# An antibody Fv against a chalcone isomerase domain protein

A tryptophan marks this site on the chalcone isomerase domain-containing protein from Litorilituus sediminis. It sits on a strand just after a loop bearing a leucine and a phenylalanine.

Target sequence: MKQVGSAKFSLLFWDIYESTLYTHSGTYSSLQSDSPVYFKIRYLRDISSQELIARTLEQWQHLAIPDEKIEQYSELLTDLWPDIKAGDSLALLKTASQSQFFFNDKAIGMVDNQQFGDDFLSIWLSTNTSQPALRRQLLGVQYDGS

Starting Fv: VH: QVQLQESGPGLVKPSETLSLTCTVSGGSIGKGYPTWGWIRQPPGKGLEWIGSILLKNLTYYNPSLKSRVTISVDTSKNQFSLKMNSMTAADTAVYYCAREPLEYSDDMGKYVLAGFQYWGQGTLVTVSS VL: QSALTQPPSVSGAPGQRVAISCTGSSANIGAGNPVHWYQQLPRTAPKLLIYGNSKRPSGVPDRFSGSQSGTSASLVITGLQPEDEADYFCQSTDDRSAETVFGTGTKVTVL

Predicted complex (target, then binder):
């Protein structure tokens, strides 16, 4: 797979994480694409699984994902996500029908829910993302301004 | 829309601990990436930043006060707090709580402070025996 | 403990222009960290006047302007009015000490 773009999320004095988006073409089309998307986050600080899940739920609330879905997703993530130490990576391979999580490049579990991958990636890639600068960097120049 | 209100004692004895609480209304303290800060002003003097907290656990403090200051967040009460140990007469001041958001800086490639837009009305704390 | 340096006072007649300097270092203003300005009327909390070096919040008149160059910043008030008599403070971030720093403060007097 080819890199589409990458972004570092830094707040004031702290680097929080680096993220990289990959596709087969090296470009990204809309979230309705059936082509595989690989999204990898390398964390630069320790974060507990409970805190990571809480931040994820907040982002889905910002995107107006229905509470019913958020509750279902929270239970799935509680079973899958480990505590993070600085230097660890967490990645999602999204296909048309399912999503596979990787921790430090090792498969840790699959989410067999067709909507989950799009809802998860929308945190970074939606036009309504709370992080529009990160979105521009992840999508590269060809998607900026749409 | 966002409103902040300080609460706590107005009189503290020397060597004792000051405990102040800031109650936030018109918005959730746990949402987004604002910073929550404490600033003080001795009578007739300038502003001195005490410390701030981001994401409930990223604290940063005035280095001259750091050894005796703790700032914490209670999201269930929508409050953040200041504790300052070993109070002296020099600590007599008006204490403000305030909210300072982050904005992305393209030039610096990161989120940076964007100024304290929301302030409490301030509370006078007198340190006297 | 660190502070940005401001003149203790400046004065001007109504309608005139005053400028307030805010001098920092390579660790704060000179590192590219933005400068913010506050107006404080007697017995009130500070009010954000300028942020991000030169941006005005809604409701702040355009006779207030800010700029930054090198390790310093400046607040300019044109068309000085009696209600501009107040204390003014600058603020920035210091990267070396990982802190917020305020300026020493400037009293503006309208003659």
């Amino acid at each position: 797979m080819k890199q589409v773009g990458s972004a570092k999320f830094s707040l004031l004095f702290w680097d929080i994480y680096e993220s990289t988006l990959y596709t087969h073409s090296g470009t990204y089309s809309s979230l309705q694409s059936d082509s595989p998307v690989y999204f990898k986050i390398r964390y630069l600080r320790d974060i507990s699984s409970q805190e990571l899940i809480a931040r994820t739920l907040e982002q889905w609330q910002h995107l107006a994902i229905p509470d019913e879905k958020i509750e279902q997703y929270s239970e799935l993530l509680t079973d899958l996500w480990p505590d993070i130490k600085a230097g660890d990576s967490l990645a999602l391979l999204k296909t048309a029908s399912q999503s596979q999580f990787f921790f430090n490049d090792k498969a840790i579990g699959m989410v067999d829910n067709q909507q989950f991958g799009d809802d998860f990636l929308s945190i970074w890639l939606s036009t309504n993302t709370s992080q529009p600068a990160l979105r521009r960097q992840l999508l590269g120049v060809q998607y900026d301004g749409s | 829309q966002v409103q902040l209100q300080e609460s706590g004692p107005g009189l503290v004895k020397p060597s004792e601990t000051l405990s102040l609480t800031c109650t936030v209304s018109g918005g959730s303290i746990g949402k987004g990436y604002p910073t929550w800060g404490w600033i003080r002003q001795p009578p007739g003097k300038g502003l001195e930043w005490i410390g701030s907290i981001l994401l409930k656990n990223l604290t940063y403090y005035n280095p001259s006060l750091k050894s005796r200051v703790t700032i914490s967040v209670d999201t269930s009460k929508n409050q953040f707090s200041l504790k300052m140990n070993s109070m002296t007469a020099a600590d007599t001041a008006v204490y403000y709580c305030a909210r300072e958001p982050l904005e992305y800086s393209d030039d610096m490639g990161k989120y940076v402070l964007a100024g304290f837009q929301y302030w409490g009305q301030g509370t006078l704390v007198t340190v006297s025996s | 403990q660190s502070a940005l340096t401001q003149p203790p006072s400046v004065s001007g007649a109504p309608g005139q222009r005053v400028a307030i300097s805010c001098t920092g270092s390579s660790a704060n203003i000179g590192a590219g960290n933005p400068v913010h300005w506050y107006q404080q009327l007697p017995r009130t909390a500070p009010k954000l006047l300028i942020y991000g070096n030169s941006k005005r919040p809604s409701g702040v008149p355009d006779r207030f302007s800010g700029s930054q160059s090198g390790t310093s910043a400046s607040l300019v008030i044109t068309g000085l009015q009696p209600e501009d008599e107040a204390d003014y403070f600058c603020q920035s971030t210091d990267d070396r000490s990982a802190e917020t720093v305020f300026g020493t403060g400037t009293k503006v007097t309208v003659l």

Numbering is sequential along each chain. Every structure and binding outcome here comes from computation, not experiment.

At the start, the heavy-chain CDRs surround target F9 through W14, and CDR-H3 also reaches the target segment from Q131 to Q137. The light chain meets target F13. Each trial modifies the baseline, the best design so far.

## 1. Heavy-chain L55D

Heavy-chain L55, in CDR-H2, rests against target L11. Bearing the L55D swap, the binder is predicted to bind more strongly, and it becomes the baseline.

The aspartate makes no lasting contact. However, heavy-chain Y33 and the G32 backbone now engage target R55, while heavy-chain Y104 trades a hydrogen bond to target Q137 for contact with Q131. The gain may come from neighbouring loops settling differently.

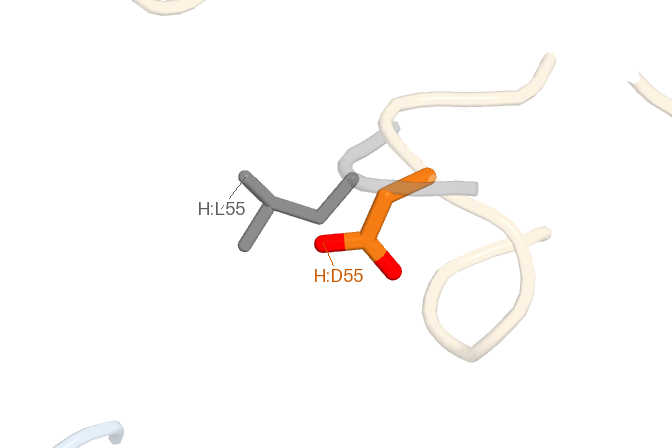
Heavy-chain L55D, with the old binder overlaid on the new pose, the old side chain gray and the new orange; target residues, elsewhere blue, are too distant to draw. The close-ups each come from a single predicted structure, whose polar contacts are dashed; the description keeps to bonds found in a majority of the models.

## 2. Heavy-chain Y33I

In CDR-H1, heavy-chain Y33 lies against target F9, L11 and R55. The modelled interface after Y33I is plausibly less stable, so the baseline stands.

Isoleucine only grazes target L11, and heavy-chain G32 and Y104 also lose contacts. A short, branched side chain probably cannot span the surface that the ring covers.

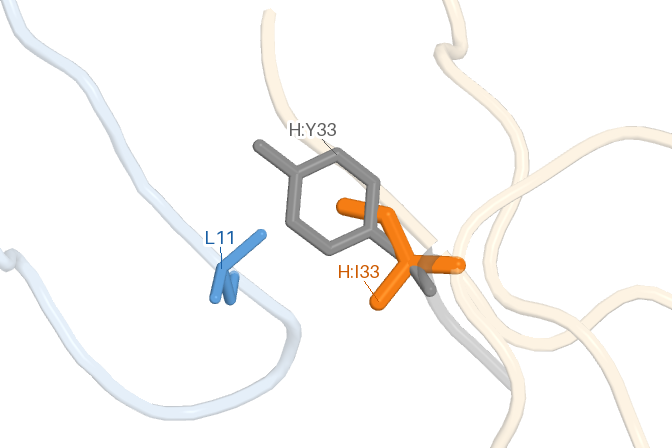
Heavy-chain Y33I near target L11, with the old binder overlaid.

## 3. Heavy-chain G32R and L102I, light-chain A98I

The heavy-chain G32 backbone hydrogen-bonds to target R55 and E58, heavy-chain L102 contacts target L11, and light-chain A98 meets target F13. Computed for these swaps: much weaker binding. None is kept.

Both isoleucines retain the old partners, with heavy-chain I102 adding target L12, but the arginine loses glycine's hydrogen bonds. That makes G32R a likely contributor, though its share is not isolated.

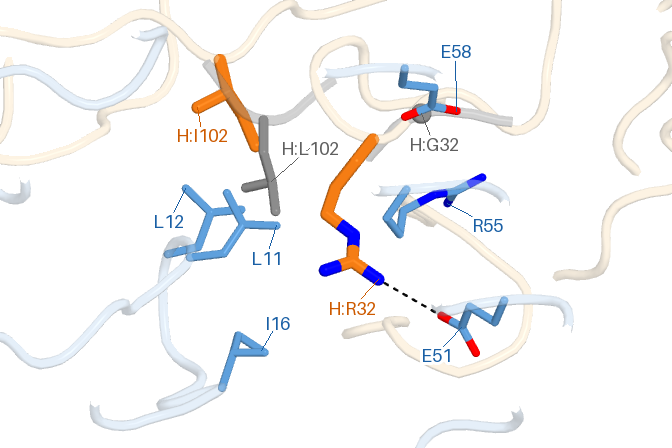
Heavy-chain L102I and G32R with target L11, L12, I16, E51, R55 and E58.

## 4. Heavy-chain Y104F, light-chain D94F

Heavy-chain Y104, in CDR-H3, lies against target Q131 and P132 and hydrogen-bonds to the backbone of A133 and L134. Light-chain D94 skims target F13. With these swaps, predicted affinity falls sharply, and both are dropped.

Lacking the hydroxyl, heavy-chain F104 contacts only target A133, while light-chain F94 finds no steady partner. Heavy-chain D106 and K110 also lose bonds to the target backbone. CDR-H3 appears to loosen, but either swap could be responsible.

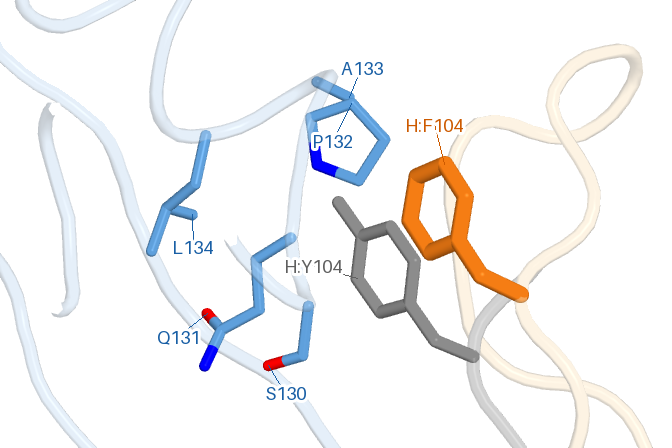
Heavy-chain Y104F beside target S130 through L134.

## 5. Heavy-chain G32P

This swap alone replaces heavy-chain G32, whose backbone bonds to target R55 and E58. G32P weakens predicted binding and is discarded.

Proline holds neither partner. It lacks an amide hydrogen and restricts backbone angles. Since arginine also loses these bonds, the loop may need a shape that glycine adopts most easily.

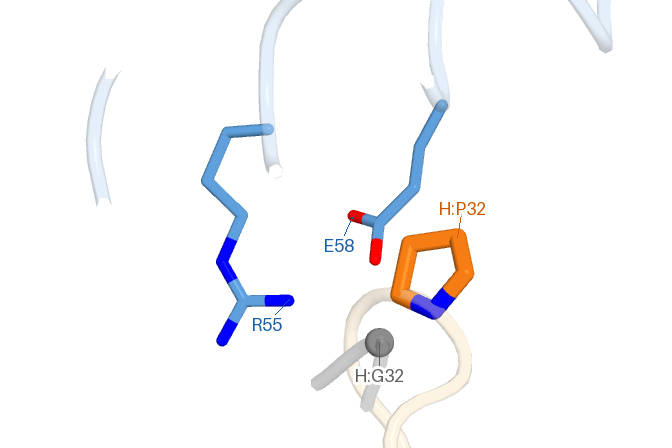
Heavy-chain G32P with target R55 and E58.

## 6. Heavy-chain G30D, Y33H and D106E

Heavy-chain G30 brushes target R55, and heavy-chain Y33 spans target F9, L11 and R55. Heavy-chain D106 touches target P132, bonds to the A133 backbone and forms a salt bridge with R136. Bearing these swaps, the binder is expected to bind less strongly, and the baseline stays.

Histidine hydrogen-bonds to target R55 but gives up F9 and L11. Neither new acidic residue holds a contact. Glutamate preserves aspartate's charge, so its lost salt bridge suggests that length matters, although the swaps cannot be separated.

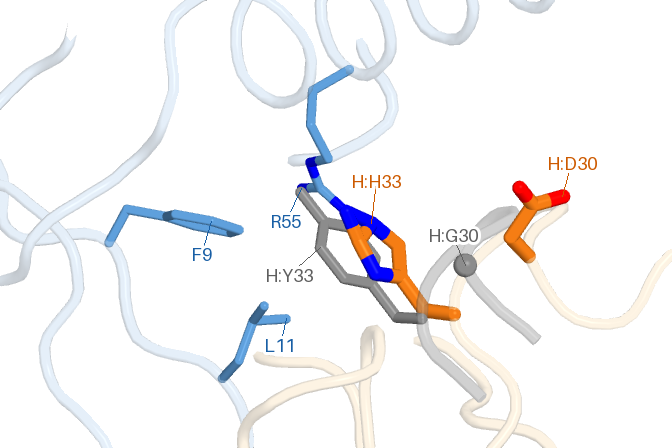
Heavy-chain Y33H and G30D with target F9, L11 and R55.

## 7. Heavy-chain Y33V and N57Y

Heavy-chain Y33 bridges target F9, L11 and R55, while heavy-chain N57, in CDR-H2, just reaches target R45. The modelled interface after both swaps is far less stable, and neither is kept.

The new tyrosine meets target E51 and R55, but valine has no lasting contact. Heavy-chain D55 also ends up near the like-charged target E58. Losing the CDR-H1 ring probably hurts, as in trial 2, and repulsion may add to the cost.

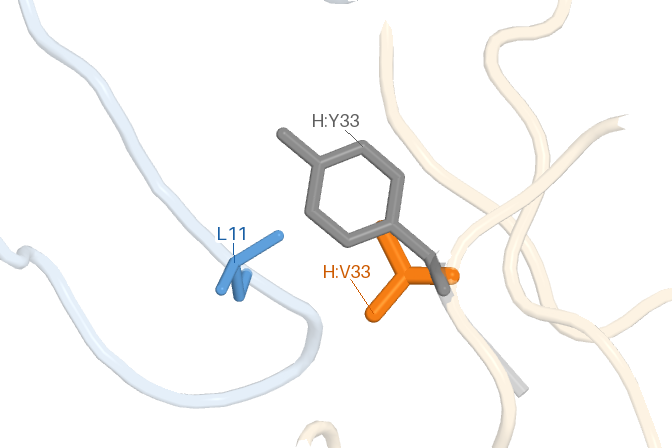
Heavy-chain Y33V near target L11, with the old binder overlaid.

## 8. Heavy-chain K31G and N57I

Heavy-chain K31 lightly touches target R55 and E58, as heavy-chain N57 does target R45. Computed for this pair: weaker binding. The baseline is unchanged.

Glycine makes no steady contact, and isoleucine only skims target E51 and R55. Heavy-chain K56 gains a salt bridge to target E58, but heavy-chain G32 and Y33 release target R55. These peripheral residues may help to position their neighbours.

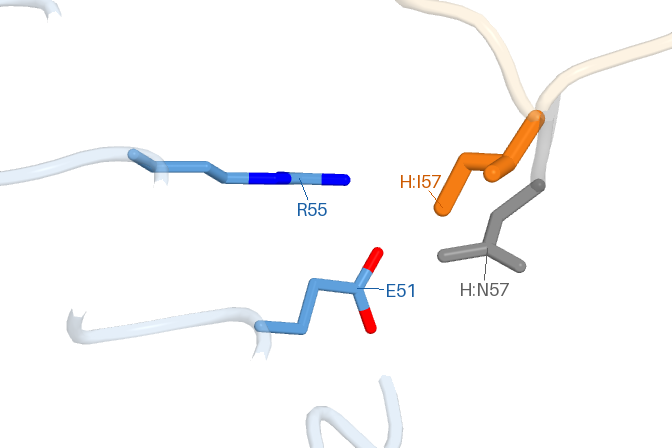
Heavy-chain N57I near target E51 and R55, with the old binder overlaid.

## 9. Heavy-chain L58F and D106W, light-chain D95V

Heavy-chain L58 sits against target W14 and R45, heavy-chain D106 engages target P132, A133 and R136, and light-chain D95 grazes target F13. Modified in these places, the binder's predicted affinity falls steeply, and the swaps are dropped.

Phenylalanine adds target I16, tryptophan lies against target A133, R136 and Y143, and valine stays marginal. The added bulk probably fails to repay the loss of aspartate's salt bridge and hydrogen bond, along with CDR-H1 contacts to target R55.

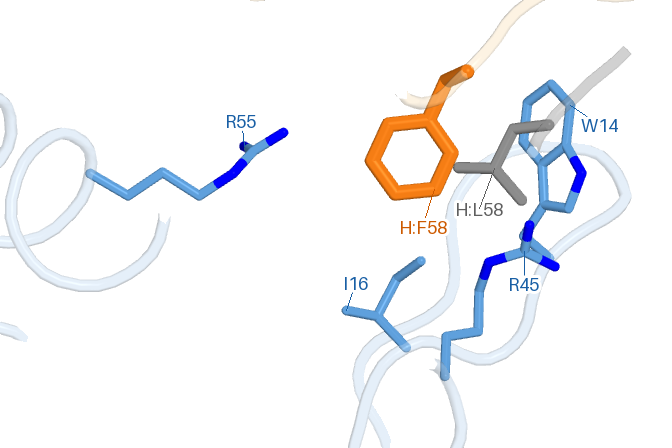
Heavy-chain L58F with target W14, I16, R45 and R55.

## 10. Heavy-chain G32D and L54W

Heavy-chain G32 bonds to target R55 and E58, and heavy-chain L54 makes slight contact with target L11. Together, the swaps greatly weaken predicted binding, so the baseline stands.

Aspartate loses glycine's bonds. Tryptophan settles on target L11, but heavy-chain Y33 leaves that residue and heavy-chain L58 leaves target W14 and R45. Crowding may compound the loss of glycine.

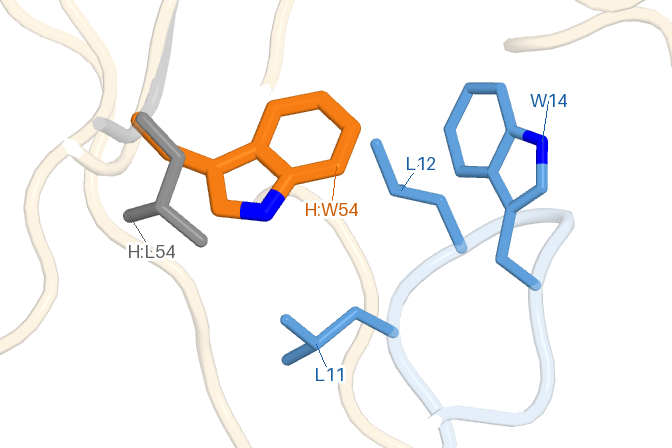
Heavy-chain L54W near target L11, L12 and W14, with the old binder overlaid.

## 11. Heavy-chain L113A, light-chain A98K

Heavy-chain L113, in CDR-H3, contacts target L12, and light-chain A98, in CDR-L3, contacts target F13. Bearing both swaps, the binder is predicted to bind more strongly and becomes the baseline.

Alanine largely withdraws from target L12, lysine stays against F13, and heavy-chain N57 gains a backbone hydrogen bond with target R45. Lysine's long aliphatic stem and positive charge may suit the aromatic ring, but neither swap can be credited alone.

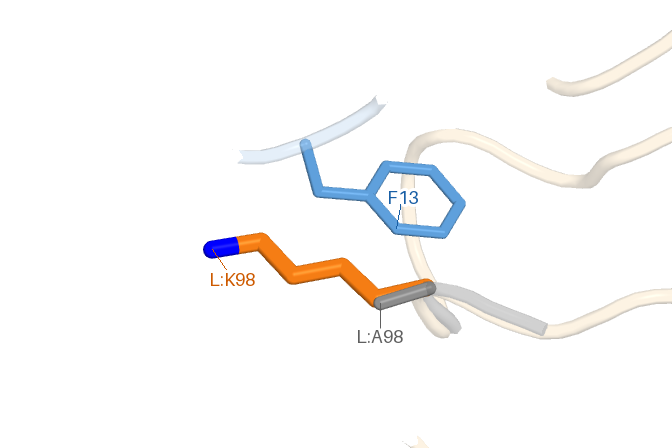
Light-chain A98K beside target F13.

## 12. Heavy-chain G30S and Y104F, light-chain E99M

Heavy-chain G30 brushes target R55, and light-chain E99 brushes target F13. Heavy-chain Y104 covers target Q131 through A133 and bonds to the backbone of A133 and L134. The modelled interface after these swaps is plausibly less stable, and none is kept.

Phenylalanine again contacts only target A133, serine has no steady partner, and methionine remains peripheral. Target R55 gains a salt bridge with heavy-chain D55 but loses heavy-chain G32 and Y33. Either region could explain the decline.

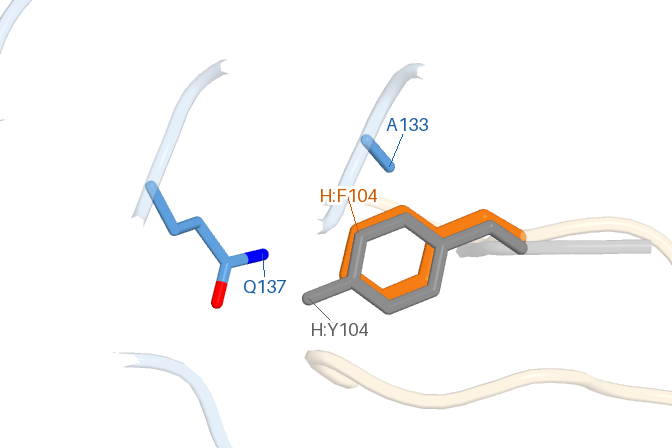
Heavy-chain Y104F near target A133 and Q137, with the old binder overlaid.

## 13. Light-chain K98R

Light-chain K98 rests on target F13. Computed for K98R: essentially unaltered binding. The baseline keeps lysine.

Arginine makes the same contact, suggesting that either long, positive side chain serves here.

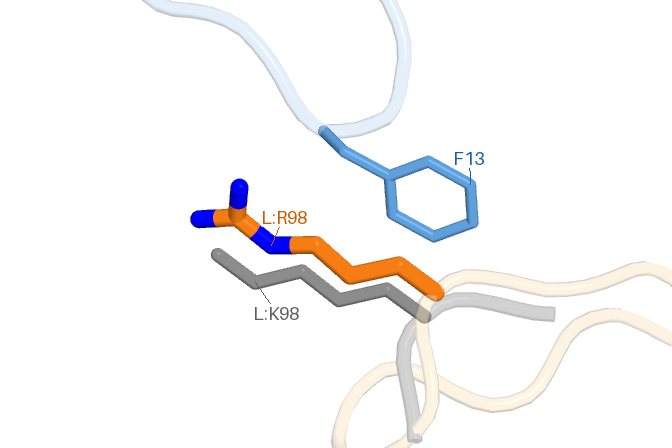
Light-chain K98R beside target F13.

## 14. Heavy-chain P34K, D55L and Y104F

Heavy-chain P34 and D55 have no lasting target contacts, while heavy-chain Y104 engages target Q131 through L134. With these swaps, predicted affinity rises, and all three enter the baseline.

The restored leucine regains target L11, and neighbouring heavy-chain L54 meets target L11 and W14. Phenylalanine now lies along target Q131, P132, A133 and L134. Lysine makes no steady contact, but the backbone bond to target R55 passes from heavy-chain G32 to G30.

Removing proline may let the loops reseat. No swap is isolated, however, and trials 1, 4 and 12 suggest that the value of D55L and Y104F depends on their surroundings.

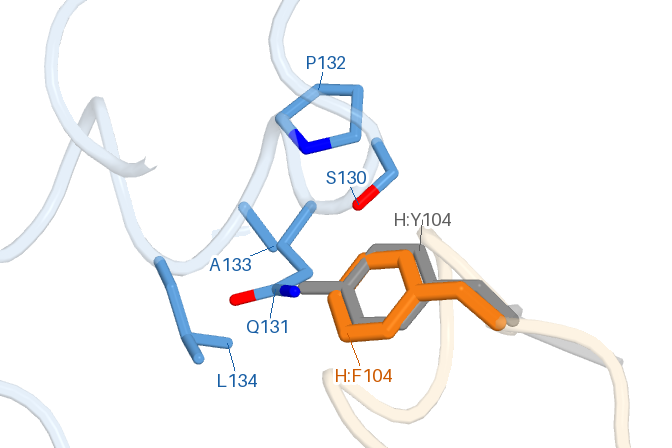
Heavy-chain Y104F with target S130 through L134.

## 15. Light-chain D95Y

Light-chain D95, in CDR-L3, only skims target F13. D95Y leaves predicted binding about unchanged and is not adopted.

Tyrosine lies against target L12 and F13. The contacts do not explain why this extra coverage brings no gain.

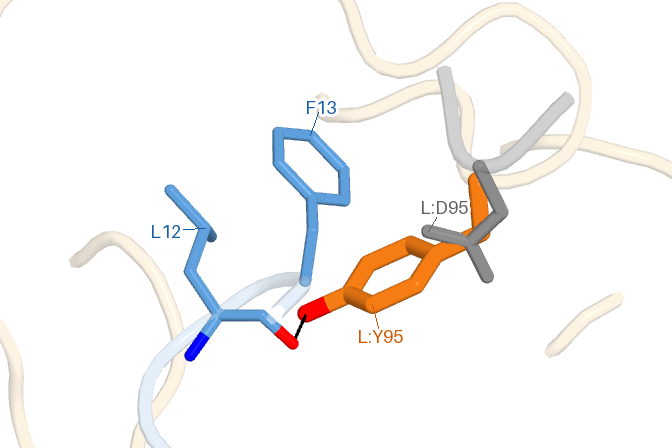
Light-chain D95Y with target L12 and F13.

## The final design and what the target wants

The best design comes from trial 14 and is predicted to bind far more strongly than the start. It carries heavy-chain P34K, Y104F and L113A and light-chain A98K, with heavy-chain L55 restored.

Final Fv: VH: QVQLQESGPGLVKPSETLSLTCTVSGGSIGKGYKTWGWIRQPPGKGLEWIGSILLKNLTYYNPSLKSRVTISVDTSKNQFSLKMNSMTAADTAVYYCAREPLEFSDDMGKYVAAGFQYWGQGTLVTVSS VL: QSALTQPPSVSGAPGQRVAISCTGSSANIGAGNPVHWYQQLPRTAPKLLIYGNSKRPSGVPDRFSGSQSGTSASLVITGLQPEDEADYFCQSTDDRSKETVFGTGTKVTVL

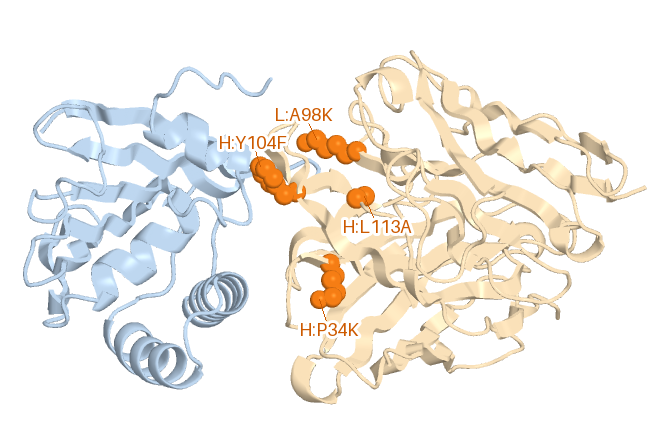
The final complex, with the target pale blue, the binder pale orange and side chains that differ from the start as orange spheres.

The predictions favor a hydrophobic collar around target L11 through W14, supplied by heavy-chain L54, L55, L58, Y60 and L102. Heavy-chain K110 and Y111 add hydrogen bonds to the target backbone, although they and Y60 are never varied. Against target F13, light-chain position 98 accepts lysine or arginine about equally.

Near target R55 and E58, the predictions favor glycine at heavy-chain position 32 and tyrosine at 33, whose ring also reaches target F9 and L11. Near target A133 and R136, they favor a short acid at heavy-chain position 106 and an aromatic ring at 104 that engages target Q131 through L134, whether by tyrosine's hydrogen bonds or by phenylalanine's broad contact.

They argue against replacing heavy-chain G32, shrinking heavy-chain Y33 or giving up the salt bridge to target R136. Bulk added merely to touch more of the target is also a poor bet, since new contacts often come with no gain in predicted binding.